# Learning an Interface One Substitution at a Time: A Minibinder for a DUF5615 Protein

The target is a DUF5615 domain-containing protein from Cyanophyceae, and the binder is a 94-residue minibinder.

Target sequence: MRILLDECAPRPLKRELADYEIRTVTEMGWSGKKNGALLRLMNQEGFTVLLTTDQNLRYQQNLEQMDVAVIVLIAPSNRLADLVPLIPGVRDVLRTITSGQVVEVGAEQNVGEVER
Starting binder sequence: DEKEEKEKKEMKEIRRILRELAKEFRLKNGLKENPTFVIIRNGGGIIVYITYRDKGFPDILEPIAKYNDLKEAIKDLKRELRRSKREHRRRRRQ

Computed backbone of the complex, before any changes:
Amino acid sequence: MRILLDECAPRPLKRELADYEIRTVTEMGWSGKKNGALLRLMNQEGFTVLLTTDQNLRYQQNLEQMDVAVIVLIAPSNRLADLVPLIPGVRDVLRTITSGQVVEVGAEQNVGEVER
Amino acid sequence: DEKEEKEKKEMKEIRRILRELAKEFRLKNGLKENPTFVIIRNGGGIIVYITYRDKGFPDILEPIAKYNDLKEAIKDLKRELRRSKREHRRRRRQ
Repeated sequence: MRILLDECAPRPLKRELADYEIRTVTEMGWSGKKNGALLRLMNQEGFTVLLTTDQNLRYQQNLEQMDVAVIVLIAPSNRLADLVPLIPGVRDVLRTITSGQVVEVGAEQNVGEVER
Repeated sequence: DEKEEKEKKEMKEIRRILRELAKEFRLKNGLKENPTFVIIRNGGGIIVYITYRDKGFPDILEPIAKYNDLKEAIKDLKRELRRSKREHRRRRRQ
């Protein structure tokens, strides 16, 4: 299983999944690639999971064709501190995720206590 | 296009409800860490569950429900949220 971390997510998030083979969009040289183009590149390079913060996904039919599944992080910001709490849920999903699935992982937020 | 905008609104509402349910679950079980909610999209349907991890306890995955469409999900999850809030209020008044 090769995981691709979307460019809108902070690179240090990779460390929370260091036991997996994980790469960033930036480190692959794929910055700025749009959804369809990104999925084709993932298929060509053997990436099967996209880890993203983009909540407006419209991929479902293309995902099955490209042998890709998507995990969407539902957080108040893209800051590392807001994303790290979701990693236990991401690990649970990774055990069962299959091609063509879009899986959203989120958590409770206390609006007055959330840091940017 | 209209279908896409409606689906966006329905998913936003589902996320809002699940965030509140995760809060009620944390309070009910005295958890230090915020539990996470998980939504699996499958065609027009969804599967929803809450997961959490507590120090000194094994990982627990609790599936909440499966729904064939988003309207059904919203209706049922709202009912569950109202029930959970009623229970929380009762415990506070003891």

Every structure and every verdict on binding below was computed; none was measured in an experiment.

## 1. R26→E, F37→R and V38→F

Three substitutions were made together in the binder. R26, on helix 1, paired its positive charge with target E108. F37, on strand 1, lay against target I74, G106 and A107 and shared a backbone-to-backbone hydrogen bond with G106. Its neighbor V38 rested on target V93.

The new version was much less likely to bind, by the model, so the parent sequence stayed as it was. No reliable arrangement emerged, which leaves no new contacts to read. One likely factor is that R26→E put a negative charge where the parent had faced negative E108, but the three changes cannot be separated.

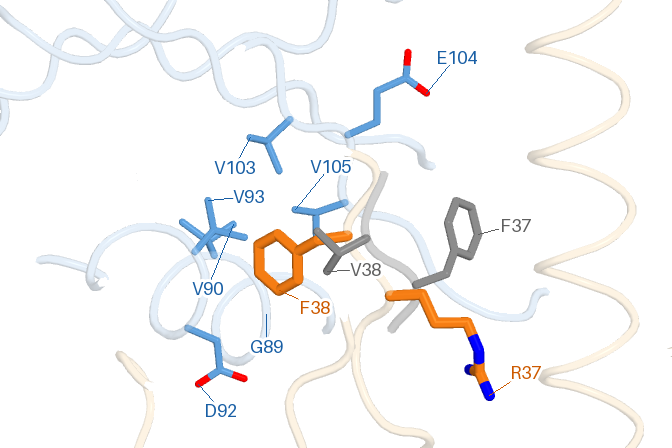
The R26→E, F37→R and V38→F variant laid onto the earlier pose, showing positions 37 and 38 with the old side chains gray, the new ones orange, and target residues including V93, V103 and E104 blue. The close-ups each come from a single predicted structure, whose polar contacts are dashed; the text counts only contacts that most of the models share.

## 2. R53→Y

R53 sat on strand 2 of the binder, only grazing target P88 and D92. This round replaced it with tyrosine.

By the model, the result was more likely to bind, and Y53 was carried forward into the parent sequence. The tyrosine now lay against target P88, while binder R19, on helix 1, lost its contact with target E108. The gain probably reflects the aromatic ring, which suits a proline surface better than a charged, flexible arginine does.

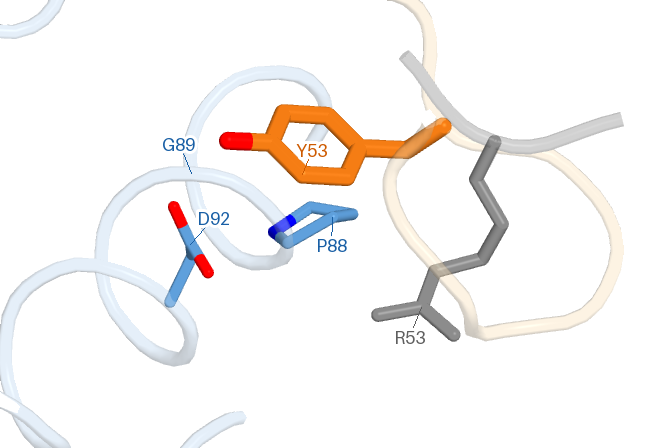
R53→Y beside target residues P88, G89 and D92.

## 3. F37→V

Here F37 was changed alone. In the parent it still covered target I74, G106 and A107, with its backbone bonded to that of G106.

The valine version was much less likely to bind, by the model, and was set aside. The binder took up a different pose, in which the backbone of V37 bonded to that of target E108 and the earlier side-chain packing was gone. Valine is smaller and has no ring, so it probably could not cover the same nonpolar surface.

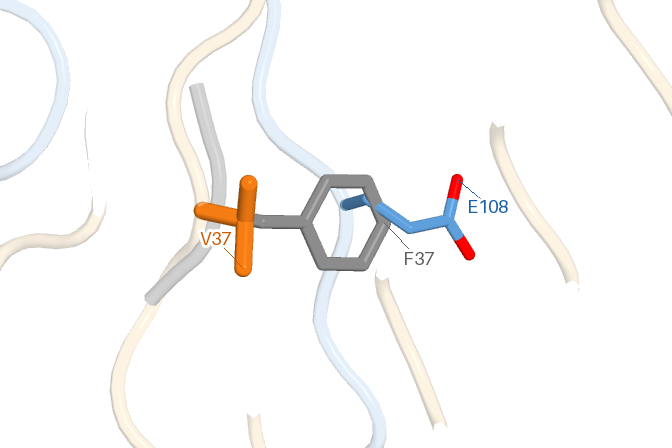
F37→V near target E108, with the old binder laid onto the new pose.

## 4. V38→K

V38, in the middle of strand 1, made light contact with target V93, V103 and E104. The substitution was a lysine.

This too was much less likely to bind, by the model, and the parent sequence was kept. The prediction gave no dependable pose, hence no contacts to compare. A plausible reason is that a long, charged side chain is a poor match for the two valines, even with the acidic E104 nearby.

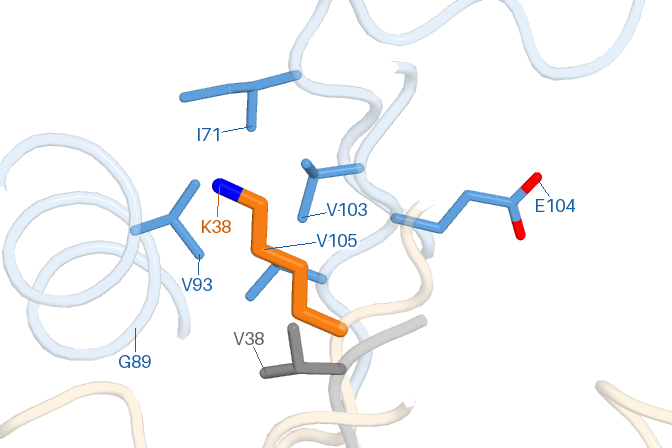
V38→K laid onto the earlier pose, with target residues including V93, V103 and E104.

## 5. A22→L, R41→Q, Y49→W and Y53→L

Four binder positions changed at once. A22, on helix 1, touched target E108. R41, on strand 1, held a backbone-to-backbone hydrogen bond with target V102. On strand 2, Y49 brushed target D92 and V93, and Y53 lay on P88.

The combination was less likely to bind, by the model, and none of it was kept. L22 reached A107 as well as E108, Q41 kept the backbone bond, L53 stayed on P88, and W49 only grazed T96. Elsewhere, binder R19 and R26 gained contact with E108, but binder E4 lost its salt bridge with target R58. That lost charge pair may have contributed, though no single substitution can be blamed.

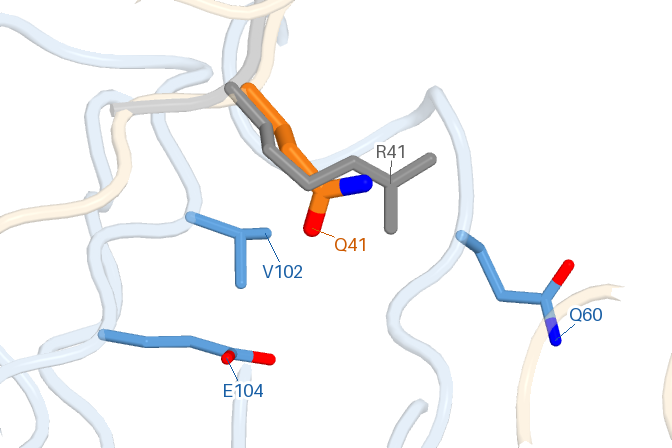
R41→Q with target residues Q60, V102 and E104.

## 6. V38→L

Position 38 came up again, this time with leucine, a nonpolar residue one carbon larger than valine. The parent's V38 still touched target V93, V103 and E104 only lightly.

By the model, L38 made binding less likely, though the drop was smaller than with lysine, and V38 remained. The whole pose changed, and L38 now met target L86 and A107. Since leucine is just as greasy as valine, its extra size is the likelier problem.

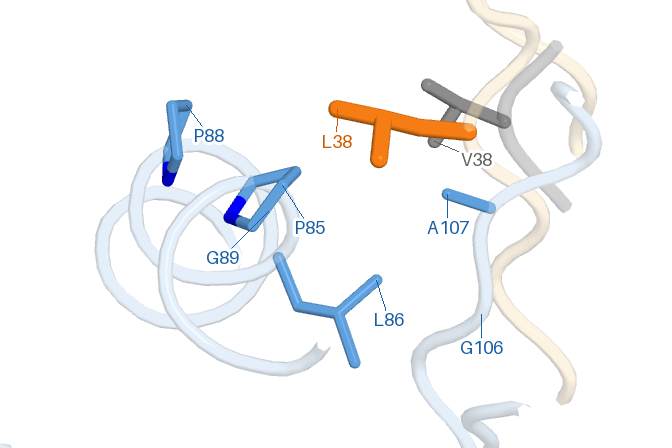
V38→L among target residues including L86, G89 and A107, with the old binder laid onto the new pose.

## 7. R15→K

R15, on helix 1, formed a salt bridge with target E104. Lysine in its place keeps the positive charge.

Even so, the variant was much less likely to bind, by the model, and R15 was retained. No trustworthy pose came back. Charge alone was evidently not enough here; arginine's larger, flatter charged group may matter, but the contacts do not show why.

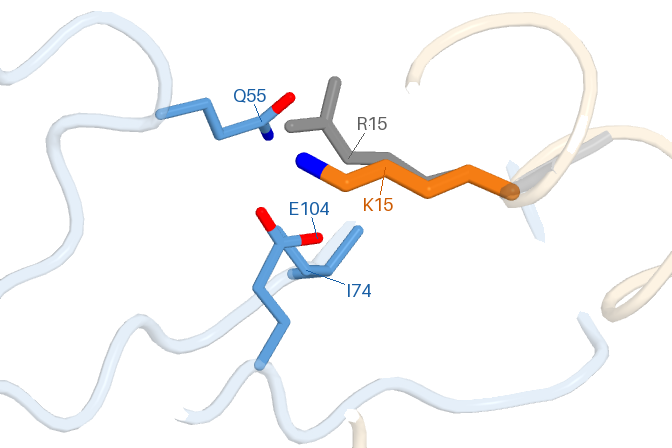
R15→K laid onto the earlier pose, with target residues Q55, I74 and E104.

## 8. G43→K

G43 sat in a binder loop just after strand 1 and had no lasting contact with the target. It was replaced by lysine.

The model rated this version more likely to bind, and K43 joined Y53 in the parent sequence. K43 only skimmed target E64, while Y53 gained a hydrogen bond to target D92. The lysine's positive charge near acidic E64 may have helped, modestly.

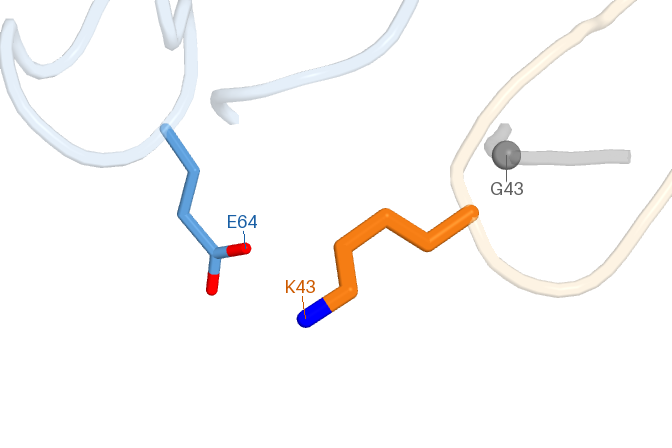
G43→K near target E64.

## 9. K23→E

K23, on helix 1, lay against target E108. This substitution reversed its charge.

The outcome was a design less likely to bind, by the model, so K23 stayed. E23 had no steady contact with the target, and binder N34 lost the hydrogen bond its side chain had made to the backbone of E108. Repulsion between two negative charges is the probable cause.

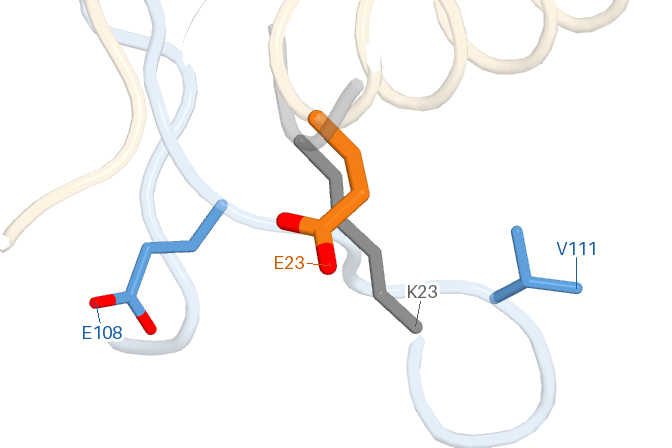
K23→E with target residues E108 and V111.

## 10. R15→E, R19→L and Y53→D

Two helix 1 positions and one on strand 2 changed together. R15 contacted target I74 and paired with E104; R19 lay against Q109; Y53 covered P88, G89 and D92 and hydrogen-bonded to D92.

Together they were less likely to bind, by the model, and the parent sequence was unchanged. The pose shifted. E15 found a salt bridge with target R58 but now sat close to E104, L19 touched A107 and E108, and D53 merely grazed P88. Binder E4 lost its own salt bridge with R58, and K23 its contact with E108. Like charges at E15 and E104 probably hurt, but the three effects are entangled.

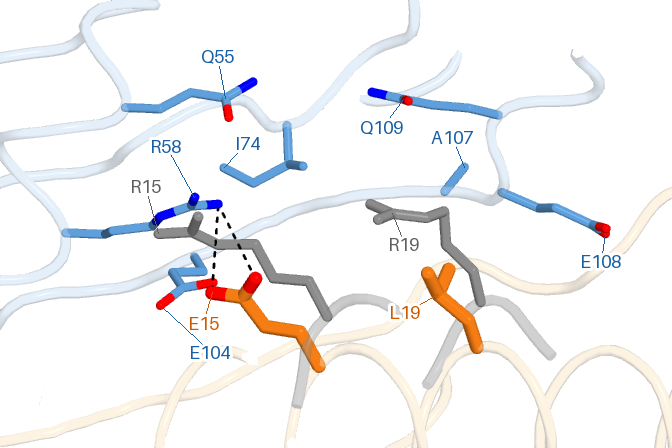
R15→E and R19→L with target residues including R58, E104 and E108.

## 11. E24→Y

E24 was on helix 1 but had no steady contact with the target. It was swapped for tyrosine.

The two versions were about equally likely to bind, by the model, and E24 was kept. Y24 made no steady contact either, which fits the flat result.

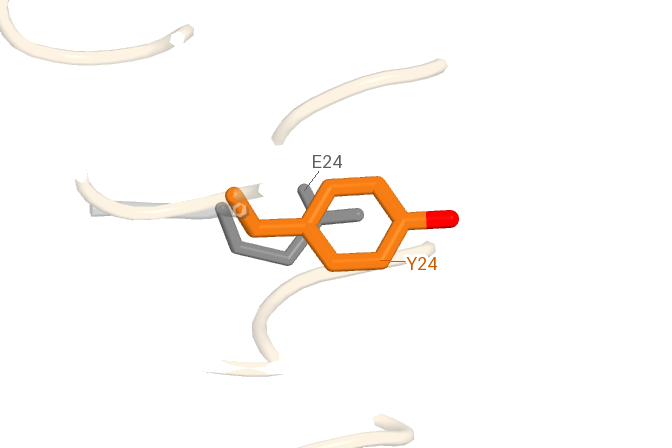
E24→Y, with no target residue close enough to be drawn.

## 12. M11→L, R15→T, N34→D and F37→H

Four more binder positions changed together. M11, on helix 1, brushed target E104, and R15 paired with it while touching I74. N34, in the loop before strand 1, contacted E108 and hydrogen-bonded through its side chain to that residue's backbone. F37 covered I74, G106 and A107.

This set was much less likely to bind, by the model, and was dropped. With no credible pose, the new side chains cannot be placed. Threonine has no charge to offer E104, a likely part of the loss, but the share of each substitution is unknown.

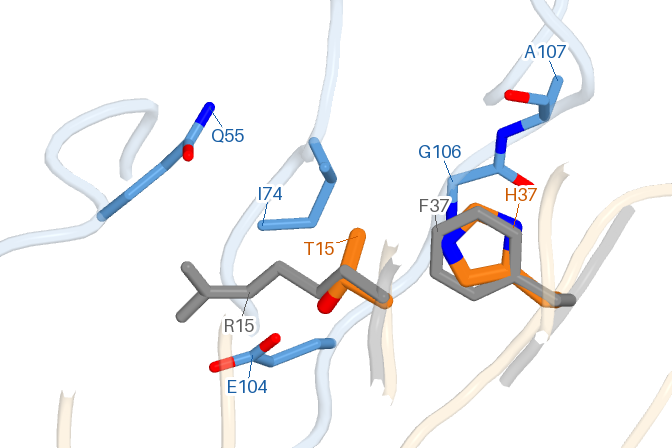
R15→T and F37→H laid onto the earlier pose, with target residues including I74, E104 and A107.

## 13. I39→K

I39, on strand 1, shared a backbone-to-backbone hydrogen bond with target E104 and rested its side chain there. Lysine replaced it.

By the model, the lysine version was much less likely to bind, and I39 stayed. The prediction offered no firm pose. Lysine's charge is opposite to that of E104, so simple charge matching would have suggested otherwise, and the contacts do not explain the failure.

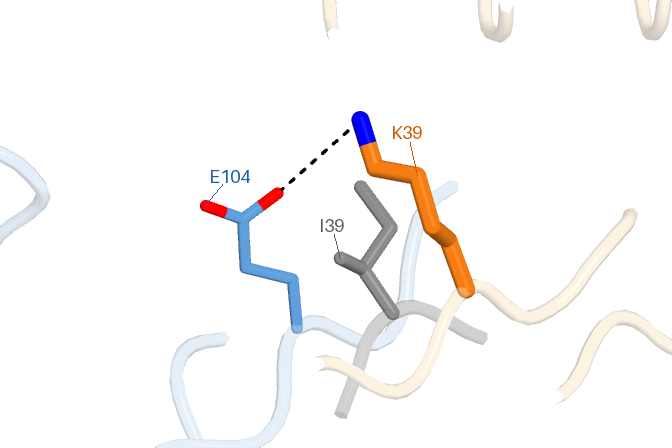
I39→K near target E104.

## 14. I39→T, K43→I and Y49→V

I39 was tested again, now with two companions. It still bonded to and rested on target E104, K43 grazed E64, and Y49, on strand 2, hydrogen-bonded to D92.

The trio was much less likely to bind, by the model, so the parent sequence held. Again no convincing pose appeared. Valine cannot make a side-chain hydrogen bond to D92 as tyrosine can, which may be one cause among several.

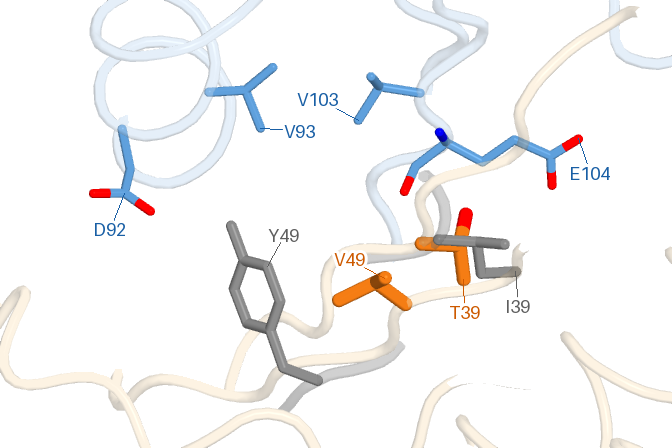
I39→T and Y49→V laid onto the earlier pose, with target residues D92, V93, V103 and E104.

## 15. T36→N, N42→K and I64→E

T36, at the start of strand 1, lightly touched target G89, V105 and G106. N42, at the strand's far end, lay against Q101. I64, in a loop, had no steady contact.

This combination was more likely to bind, by the model, and all three substitutions entered the parent sequence. The side chain of N36 hydrogen-bonded to the backbone of P85, G89 and G106, and N36 also lay against G89 and V105. Binder R41 gained a salt bridge with target E104. K42 and E64 had no steady contact, and Y53 lost its bond to D92. Asparagine's polar amide probably helped by meeting exposed backbone, although it was not tested alone.

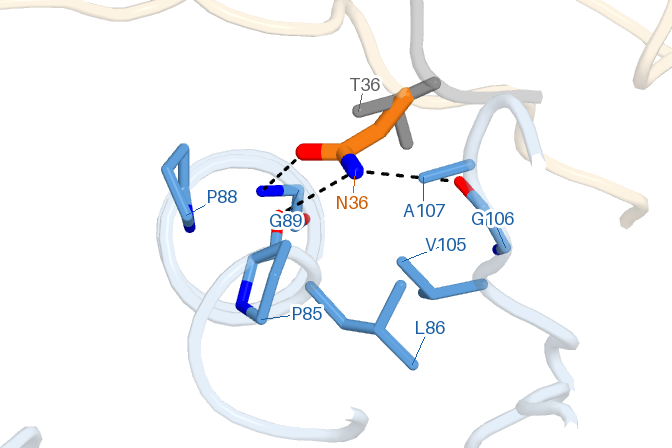
T36→N with target residues including P85, G89, V105 and G106.

## 16. E24→Y, N34→I, E62→R and H88→Y

Y24 returned with three partners. E24, on helix 1, E62, on strand 3, and H88, on helix 2, had no steady contact with the target; N34 still lay against E108.

The result was more likely to bind, by the model, and all four were carried forward. I34 only skimmed A107 and E108, and the other three new residues touched nothing steadily. Binder R26 regained contact with E108, and binder D59 no longer sat close to like-charged target D92. Relief of that repulsion may have helped, but the contacts do not show which substitution mattered.

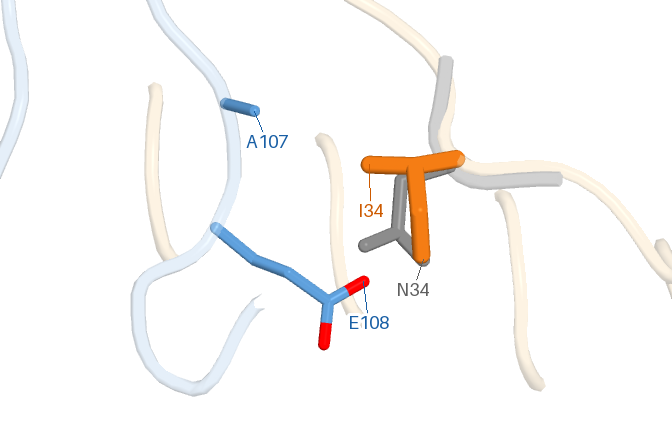
N34→I with target residues A107 and E108.

## The best design

The product of round 16 was the best overall, and much more likely to bind than the starting design, by the model. It carries Y24, I34, N36, K42, K43, Y53, R62, E64 and Y88.

Final binder sequence: DEKEEKEKKEMKEIRRILRELAKYFRLKNGLKEIPNFVIIRKKGGIIVYITYYDKGFPDILRPEAKYNDLKEAIKDLKRELRRSKREYRRRRRQ

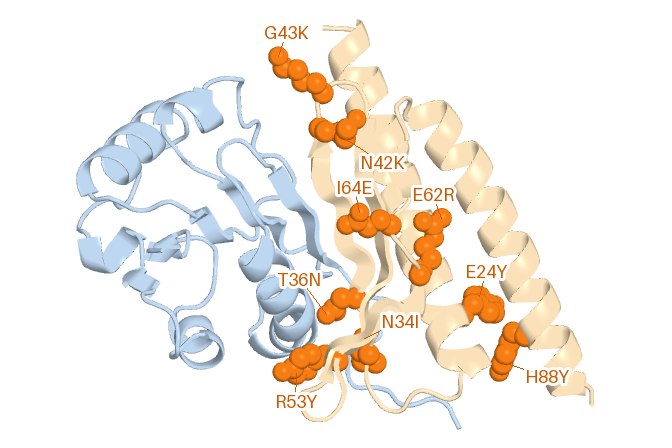
The whole final complex, with the target pale blue, the binder pale orange, and side chains that differ from the start as orange spheres.

## What this target wants from a binder

The predictions favor a binder whose strand 1 pairs with the target's 102–106 strand while helix 1 brings positive charge to its acidic residues.

On strand 1, position 37 favored phenylalanine: valine failed alone, and arginine and histidine failed in company. Position 38 favored valine, since lysine and leucine each did worse alone. Position 39 favored isoleucine over lysine, and perhaps over threonine, which was tried only in a group. Asparagine at 36 looks promising for reaching target backbone, though it arrived with other changes.

On helix 1, arginine at 15 suited E104, and even lysine was a poor substitute. Positive charge at 23 suited E108, and probably at 26 too. On strand 2, tyrosine at 53 was favored over arginine beside P88.

The predictions advise against negative charge facing E104 or E108, and against resizing the tightly placed strand residues. Positions away from the target, such as 24, appear more forgiving.